# Substitutions in a minibinder against a Vagococcus thioredoxin domain-containing protein

The target was a thioredoxin domain-containing protein from Vagococcus.

Target sequence: MELLNDIETVKKHIADEKLSLLYIGQENCSVCHGLKPQIKKIMSEFPDVYTMEVDAMDVPEVAGDFQVLTVPVVLLFVEGKEYLRKVRIIQTAQFKSEVEKIVTGYLSIAE

Starting binder sequence: DALARFERRVEALADRFAARPGARESPDAVDRFLHGLRFLYLESGSSEAHFRVIERAARRVGLLDEFRRYYEEEIRPALEAQ

Structure prediction before any mutation:
């Protein structure tokens, strides 16, 4: 996952990429430290999805731009539109299943 | 120092807001800025010193009245719910 420190770069990727994932965490978040490696592993199975992360304390614009109240948050976008939102993710098997459904559905329509 | 780090983060947010043409006249941009201040404030410790930092940042970008209304509507209730 690419670590970004600028809200406009994040929004540009969401707009430009067909499939993108945004992981929002912060340094002082023990749940985030456990979840991030699992998300990275899962997303390695979906190479068509551009993956990026931000630290919400360094990029607090995510609170307004993506309606984030607490971390971690994982967002999946399809052609700039939010299709999946997981807040404080606990069940990574369910998350992987939902991502697979969205990605394979998108790719089947694209050809 | 935690307060100094907080101040740098708040001022950086305000600098980015101020650098965006037309942001002050955009209700959406104003709301997003205020949500950012709220997030930083609630996550960093909600002391009087922290409050003065976010109030000063809002004043600097010309949003003092908007900040005061937002504080009473969105920040104070969040503090009381903690």
């Amino acid at each position: 996952m690419e670590l970004l420190n600028d809200i406009e770069t994040v929004k540009k990727h969401i707009a430009d990429e067909k499939l993108s994932l945004l992981y929002i965490g912060q340094e002082n978040c023990s749940v985030c430290h456990g979840l991030k490696p699992q998300i990275k592993k899962i997303m390695s199975e979906f190479p068509d999805v551009y993956t990026m992360e931000v630290d919400a304390m360094d990029v607090p614009e995510v609170a307004g731009d993506f309606q984030v109240l607490t971390v971690p948050v994982v967002l999946l976008f399809v052609e700039g539109k939010e299709y999946l939102r997981k807040v404080r993710i606990i069940q990574t098997a369910q998350f992987k299943s939902e991502v697979e459904k969205i990605v394979t559905g998108y790719l089947s329509i694209a050809e | 120092d935690a307060l100094a780090r907080f101040e740098r983060r708040v001022e950086a947010l305000a600098d980015r807001f101020a650098a965006r043409p037309g942001a002050r006249e955009s209700p959406d941009a104003v709301d997003r800025f205020l949500h950012g201040l709220r997030f930083l404030y609630l996550e960093s410790g909600s002391s009087e010193a922290h409050f003065r930092v976010i109030e000063r940042a809002a004043r600097r970008v010309g949003l003092l009245d908007e900040f005061r209304r937002y504080y009473e509507e969105e920040i104070r209730p969040a503090l009381e719910a903690q």

Every structure and every effect on binding described here was computed, not measured in an experiment.

## Step 1: Arg9Gln

According to the structural model, Arg9Gln in the binder's first helix decreased binding to the target. Arg9 had formed a salt bridge with target Asp58, and had both rested against target Met57 and hydrogen-bonded to its backbone. Glutamine, shorter and uncharged, kept only the packing, so the lost polar contacts probably explained the decline. The starting design remained the baseline.

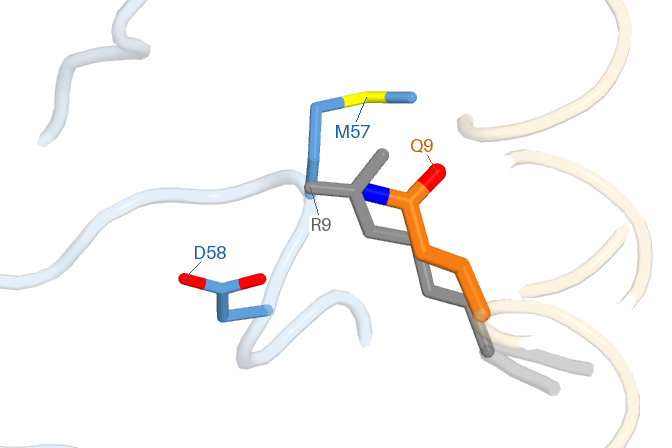
Arg9Gln, with the old side chain in gray, the new one in orange, and target Met57 and Asp58 in blue. These views use one predicted model apiece and draw its polar contacts as dashes; the text goes by what most predictions agree on, which may be fewer bonds.

## Step 2: Gly36Met

Due to Gly36Met in the binder's second helix, the predicted interaction was severely undermined. Gly36 had only grazed target Pro60 and Ala63, and with methionine there the binder could not be placed reliably on the target. One plausible reading is that the helix passed too close to leave room for a side chain. Glycine stayed.

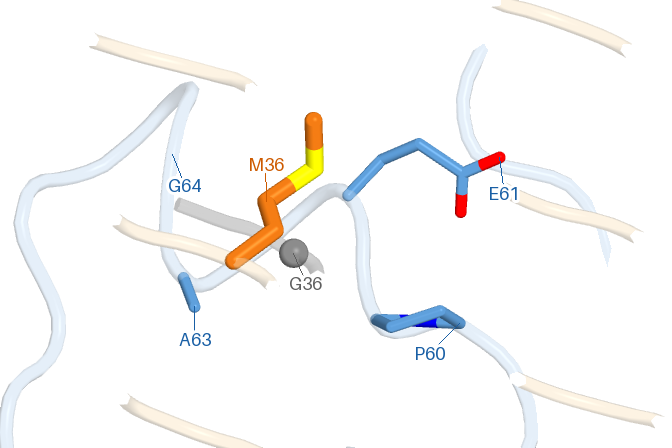
Gly36Met beside target Pro60, Glu61, Ala63 and Gly64.

## Step 3: His35Gly

With His35Gly introduced in the second helix, the binder's predicted affinity for the target held about steady. His35 had lain against target Ala63 and Gly64, whereas glycine merely brushed Ala63. Binder Arg32 traded its contact with target Gly64 for one with Glu61 and a salt bridge to Glu8, while binder Phe39 lost target Leu69. The histidine ring seemed dispensable, but removing it brought no gain, and the baseline stood.

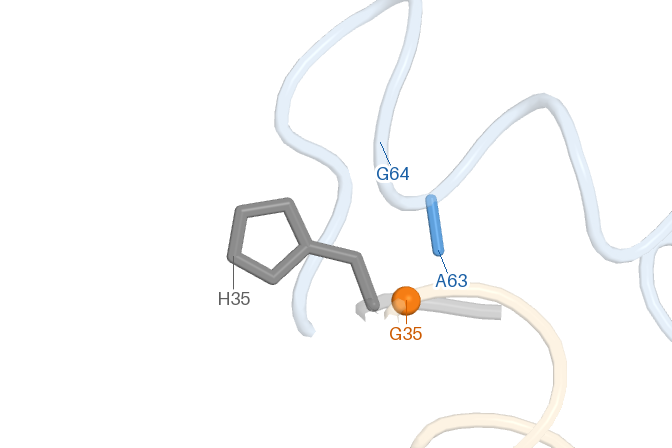
His35Gly beside target Ala63 and Gly64.

## Step 4: Arg9Tyr

Predicted affinity for the target after Arg9Tyr was sharply reduced. Where arginine had engaged target Met57 and Asp58 from the first helix, the tyrosine variant gave no trustworthy arrangement of the complex. A rigid, neutral ring cannot form a salt bridge and may also have fitted poorly. The substitution was dropped.

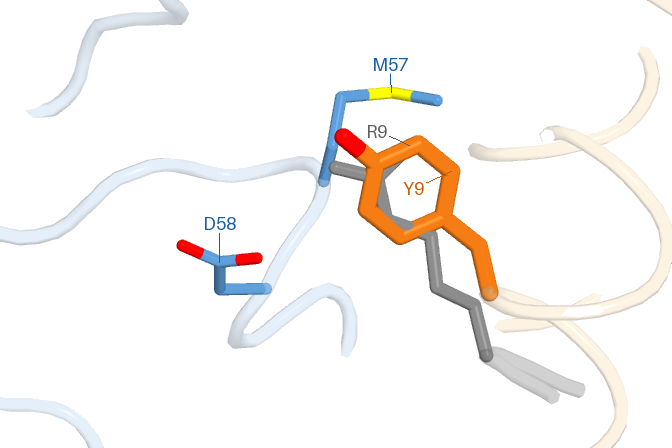
Arg9Tyr beside target Met57 and Asp58.

## Step 5: Arg16Tyr

According to the structural model, Arg16Tyr in the first helix weakened binding. Arginine's salt bridge with target Glu61 gave way to tyrosine packing against target Ile7 and Glu61, with hydrogen bonds to Lys11 and Asp65. Binder His35 gained hydrogen bonds to the target backbone at Ala63 and Val68, and binder Arg32 no longer sat near the like charge of target Lys11. These gains apparently did not repay the lost charge pair, and Arg16 was retained.

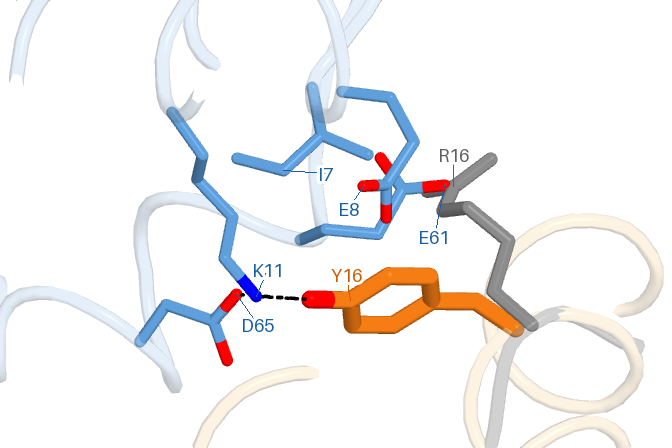
Arg16Tyr, with the old binder laid onto the new pose, near target Ile7, Glu8, Lys11, Glu61 and Asp65.

## Step 6: Arg59Glu

The modelled interaction was essentially undisturbed by Arg59Glu in the binder's third helix. Neither side chain made lasting contact with the target, which probably explains why even a charge reversal mattered so little. Binder Phe39 lost its contact with target Leu69 at no evident cost. The substitution was not kept.

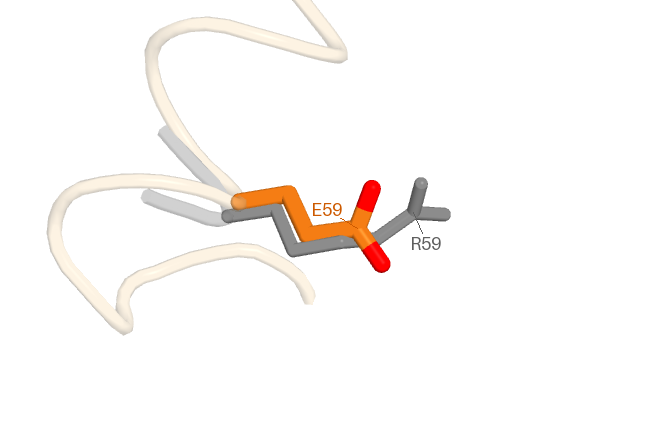
Arg59Glu, with no target residue close enough to be drawn.

## Step 7: His35Thr

With His35Thr introduced, the binder's predicted affinity rose. Threonine sat against target Ala63 and Gly64, just as histidine had. Elsewhere, binder Arg16 gained a hydrogen bond to the backbone of target Asp58, and binder Phe39 lost target Leu69. A compact side chain may have suited these small target residues, although the local contacts did not reveal the cause. His35Thr entered the baseline.

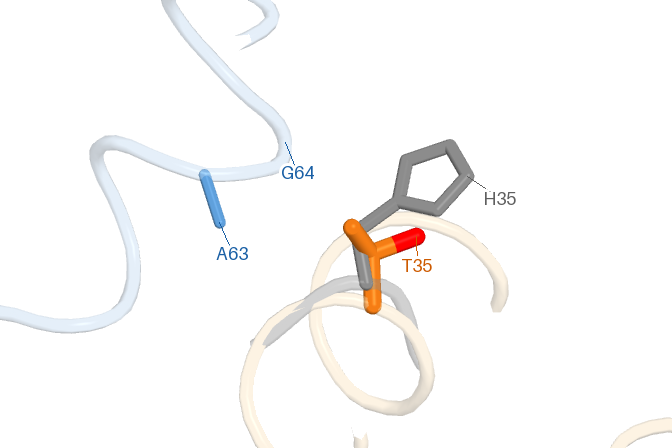
His35Thr beside target Ala63 and Gly64.

## Step 8: Ser26Asp

Computed affinity after Ser26Asp, in a binder loop, was improved. Neither serine nor aspartate touched the target consistently, so the contacts did not explain the gain. An effect on loop shape or longer-range electrostatics was possible. The baseline now carried Ser26Asp along with His35Thr.

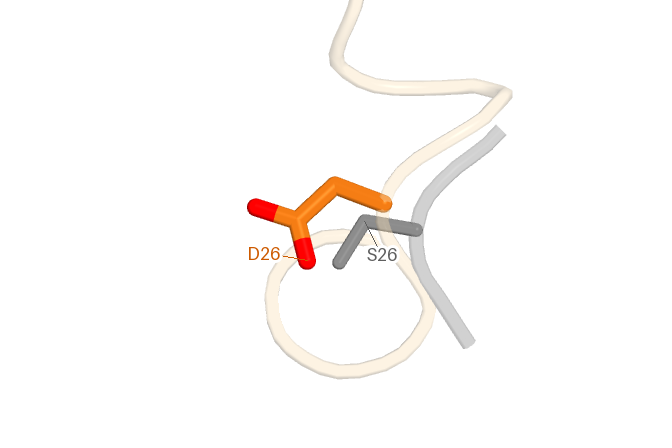
Ser26Asp, with no target residue near enough to be shown.

## Step 9: Arg16Tyr

According to the structural model, Arg16Tyr on this updated baseline greatly decreased binding. Tyrosine again gave up the salt bridge with target Glu61, leaning on Ile7 and Glu61 and hydrogen-bonding to Asp65. Salt bridges from binder Arg5 to target Glu27 and from binder Arg32 to target Glu8 also vanished, despite gains such as binder Phe39 reaching target Val71. Both tests suggested that this acidic patch preferred a positive partner, and arginine stayed.

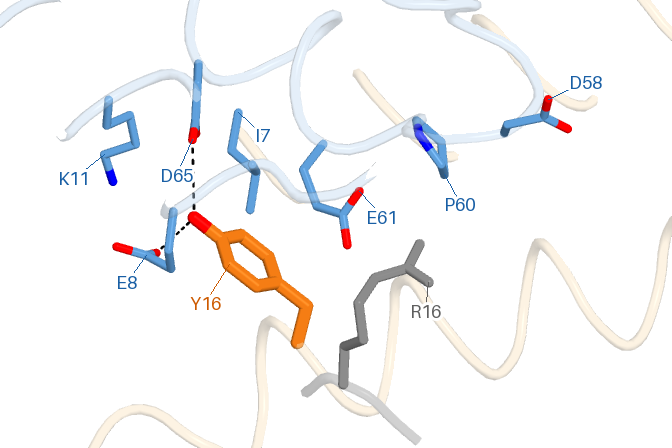
Arg16Tyr among target Ile7, Glu8, Lys11, Asp58, Pro60, Glu61 and Asp65.

## Step 10: Arg32His

Due to Arg32His in the second helix, the predicted interaction was strongly undermined. Arg32 had formed salt bridges with target Glu8 and Asp65 and lain along Ile7 and Glu61, although it was near the positive Lys11. Histidine managed only contact with target Gly64 and a hydrogen bond to Asp65. Being shorter and mostly neutral, it probably could not serve these carboxylates as arginine had. The baseline was unchanged.

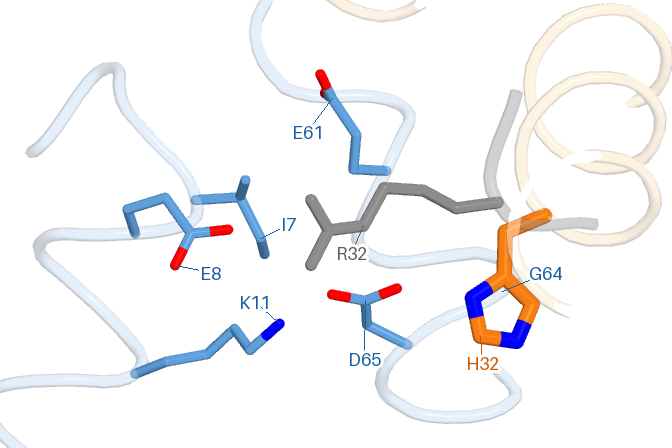
Arg32His among target Ile7, Glu8, Lys11, Glu61, Gly64 and Asp65.

## Step 11: Arg38Phe

With Arg38Phe introduced in the second helix, predicted affinity fell steeply. Arg38 had only skimmed target Leu69, and phenylalanine found no stable partner, so direct contacts explained little. Binder Arg32, however, lost its salt bridge with target Glu8 and its packing against Ile7 and Glu61. The damage may have been indirect, or may have reflected less positive charge near an acidic surface. Arg38 was kept.

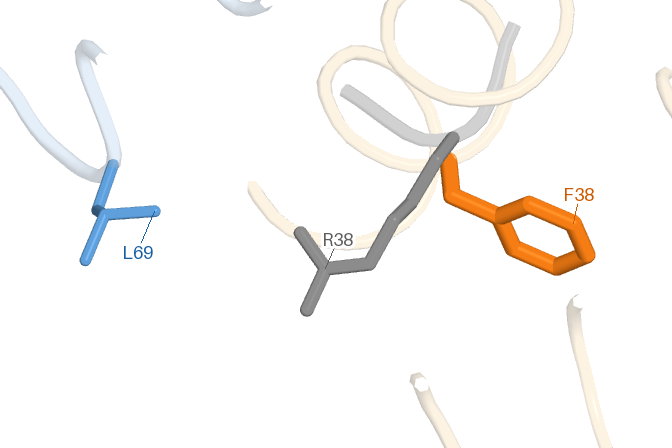
Arg38Phe beside target Leu69.

## Step 12: Phe39Met

Modelled affinity after Phe39Met, also in the second helix, was much reduced. The ring had covered target Ala56, Met57 and Ala63. Methionine kept both alanines and reached Pro60 and Val68 but left Met57, while binder Arg32 again lost target Ile7, Glu8 and Glu61. A broad, rigid ring probably filled this nonpolar patch better than a flexible chain. The substitution was discarded.

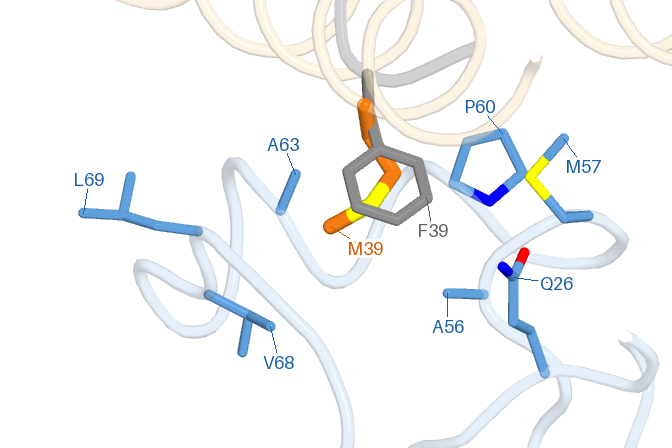
Phe39Met among target Gln26, Ala56, Met57, Pro60, Ala63, Val68 and Leu69.

## Step 13: Leu13Phe

According to the structural model, Leu13Phe in the first helix increased binding. Phenylalanine met the same target residues as leucine, Pro60 and Glu61, but aromatic rings often stack well on proline, which may have helped here. Binder Phe6 also gained contact with target Met57, and binder Phe39 with target Leu69. Binder Arg32 settled onto target Gly64, leaving Ile7, Glu8 and the like-charged Lys11. Leu13Phe joined the baseline.

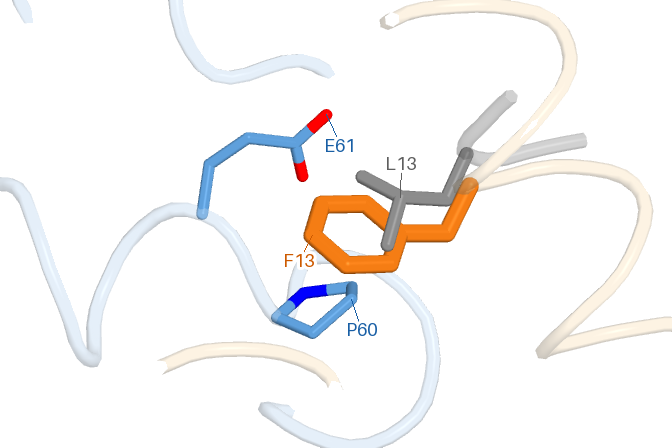
Leu13Phe beside target Pro60 and Glu61.

## Step 14: Arg9Tyr

Due to Arg9Tyr, now made alongside Phe13, the computed interaction was undermined. In this baseline Arg9 had paired with both target Asp55 and Asp58 while resting on Met57. Tyrosine touched Met57 and Asp58 but formed no salt bridge, and binder Phe6 lost target Met57. Like the earlier replacements here, this pointed to a need for positive charge, and Arg9 remained.

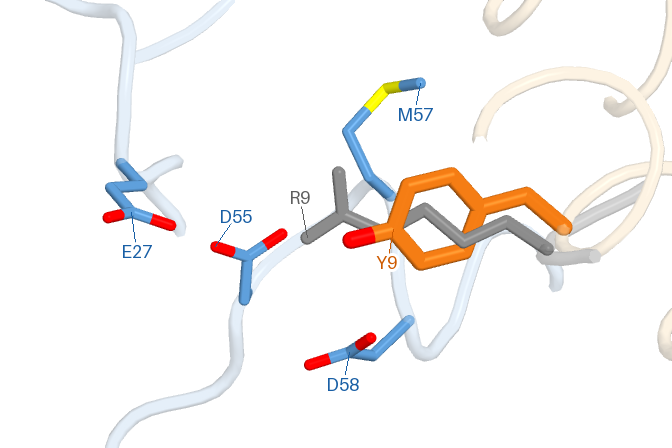
Arg9Tyr near target Glu27, Asp55, Met57 and Asp58.

## Step 15: Gly36Ile

With Gly36Ile introduced, the binder's expected affinity dropped sharply. Isoleucine pressed against target Pro60 and Glu61, where glycine had hardly met Pro60 and Ala63. Binder Arg9 gained a salt bridge to target Glu27, but binder Arg16, Arg32 and Thr35 lost contacts with target Asp58, Gly64 and Ala63, respectively. The branched side chain seemed to act as a wedge, and it was rejected.

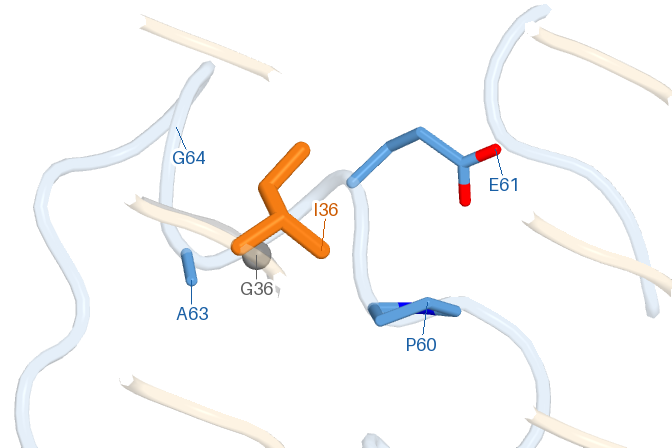
Gly36Ile beside target Pro60, Glu61, Ala63 and Gly64.

## Step 16: Glu43Leu

Predicted affinity after Glu43Leu in the second helix was about unchanged. Glutamate's hydrogen bonds to target Gln26 and Thr70 were replaced by nonpolar contact with Met57. Binder Phe39 added target Pro60, Val62 and Val68, while binder Thr35 lost target Gly64. The new packing may have roughly balanced the lost hydrogen bonds. The baseline kept Glu43.

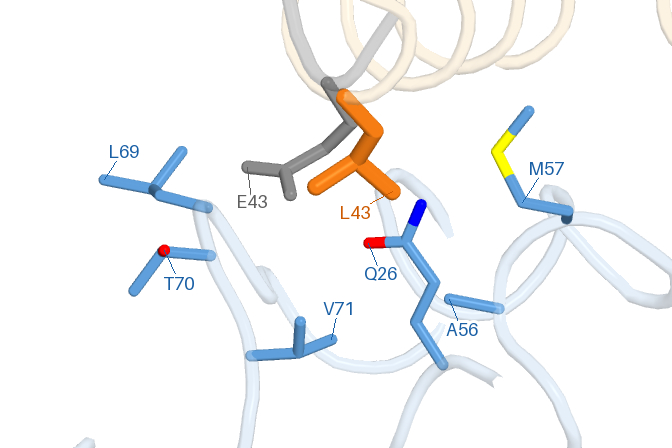
Glu43Leu among target Gln26, Ala56, Met57, Leu69, Thr70 and Val71.

## Step 17: Thr35Leu

According to the structural model, Thr35Leu left binding largely unaffected. Leucine held on to target Ala63 but lacked threonine's contact with Gly64. Since a larger, purely nonpolar residue did about as well, neither threonine's small size nor its hydroxyl appeared essential. Thr35 stayed in the baseline.

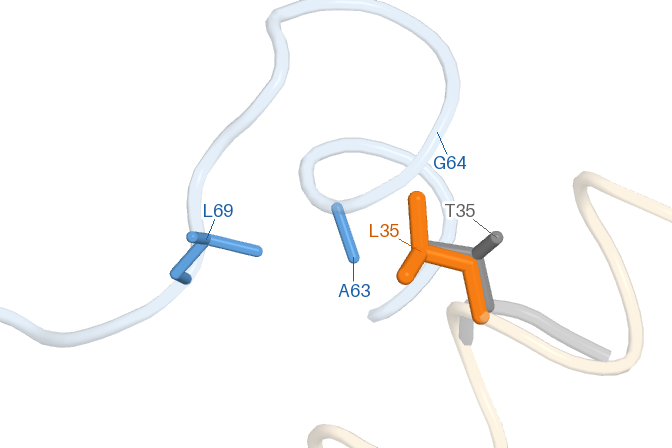
Thr35Leu beside target Ala63, Gly64 and Leu69.

## Step 18: Glu43Lys

The predicted interaction was practically undisturbed by Glu43Lys. Lysine lost glutamate's hydrogen bond to target Gln26, but still bonded to Thr70 and also lay against it. These neutral partners can either donate or accept hydrogen bonds, which may be why the sign of the charge mattered little. The substitution was not carried forward.

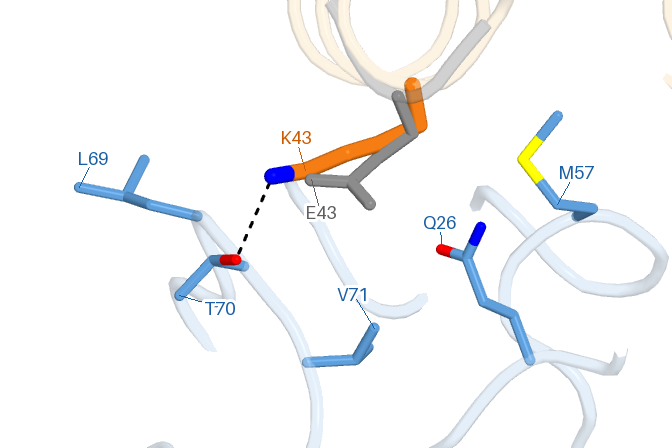
Glu43Lys near target Gln26, Met57, Leu69, Thr70 and Val71.

## Step 19: Gly36Asn

With Gly36Asn introduced, modelled affinity fell heavily. Unlike glycine, asparagine packed against target Pro60 and Glu61 and hydrogen-bonded to the backbone of Gly64, and binder Arg9 gained a salt bridge to target Glu27. Yet binder Thr35 lost target Ala63 and Gly64, and binder Arg32 also lost Gly64. Flexible, branched and polar side chains had all fared badly here, suggesting a lack of space. Gly36 was retained.

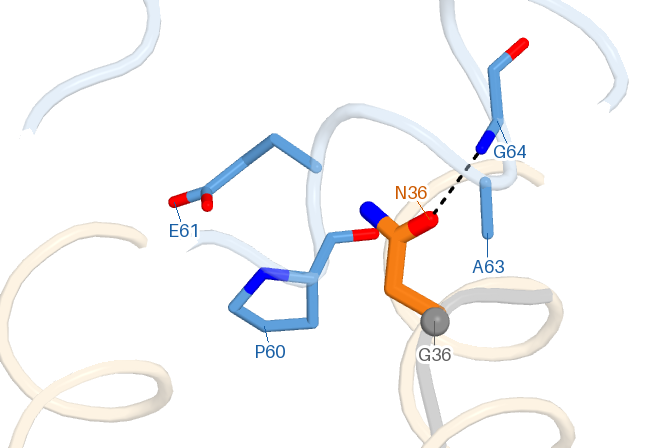
Gly36Asn beside target Pro60, Glu61, Ala63 and Gly64.

## The final design and what the target wants

The best design combined Leu13Phe, Ser26Asp and His35Thr. It was predicted to bind far better than the starting design, with a confidently modelled interface.

Final binder sequence: DALARFERRVEAFADRFAARPGAREDPDAVDRFLTGLRFLYLESGSSEAHFRVIERAARRVGLLDEFRRYYEEEIRPALEAQ

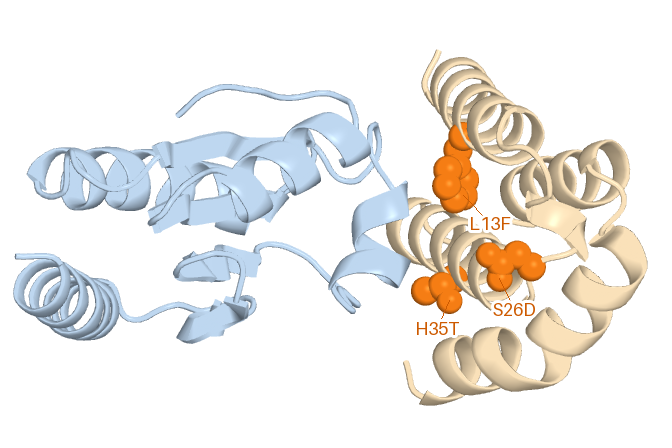
The whole final complex, with the target in pale blue, the binder in pale orange, and side chains that differ from the start as orange spheres.

The predictions favor a binder whose first two helices present a nonpolar center bordered by positive charge. In the center, they prefer aromatic rings at binder position 13, against target Pro60 and Glu61, and at position 39, against target Ala56, Ala63 and the loop from Leu69 to Val71. Binder Phe6 and Leu40 added packing against target Met57, though neither was varied. Position 36 is best left as glycine, apparently so that the helix can lie close to the target.

Around this center, the predictions favor arginine at binder position 9 for target Asp55 and Asp58, at 16 for Glu61, and at 32 for Asp65. Binder Arg5, also never varied, paired with target Glu27. They further favor binder Arg38 and Asp26, for reasons that direct contacts did not reveal. There is more freedom at position 35, where threonine and leucine performed alike, and at 43, which accepted glutamate, leucine or lysine.

The changes to avoid, according to these predictions, are replacing the tested interface arginines with neutral residues, exchanging the Phe39 ring for methionine, and adding bulk at position 36, even when the new side chain makes contacts of its own.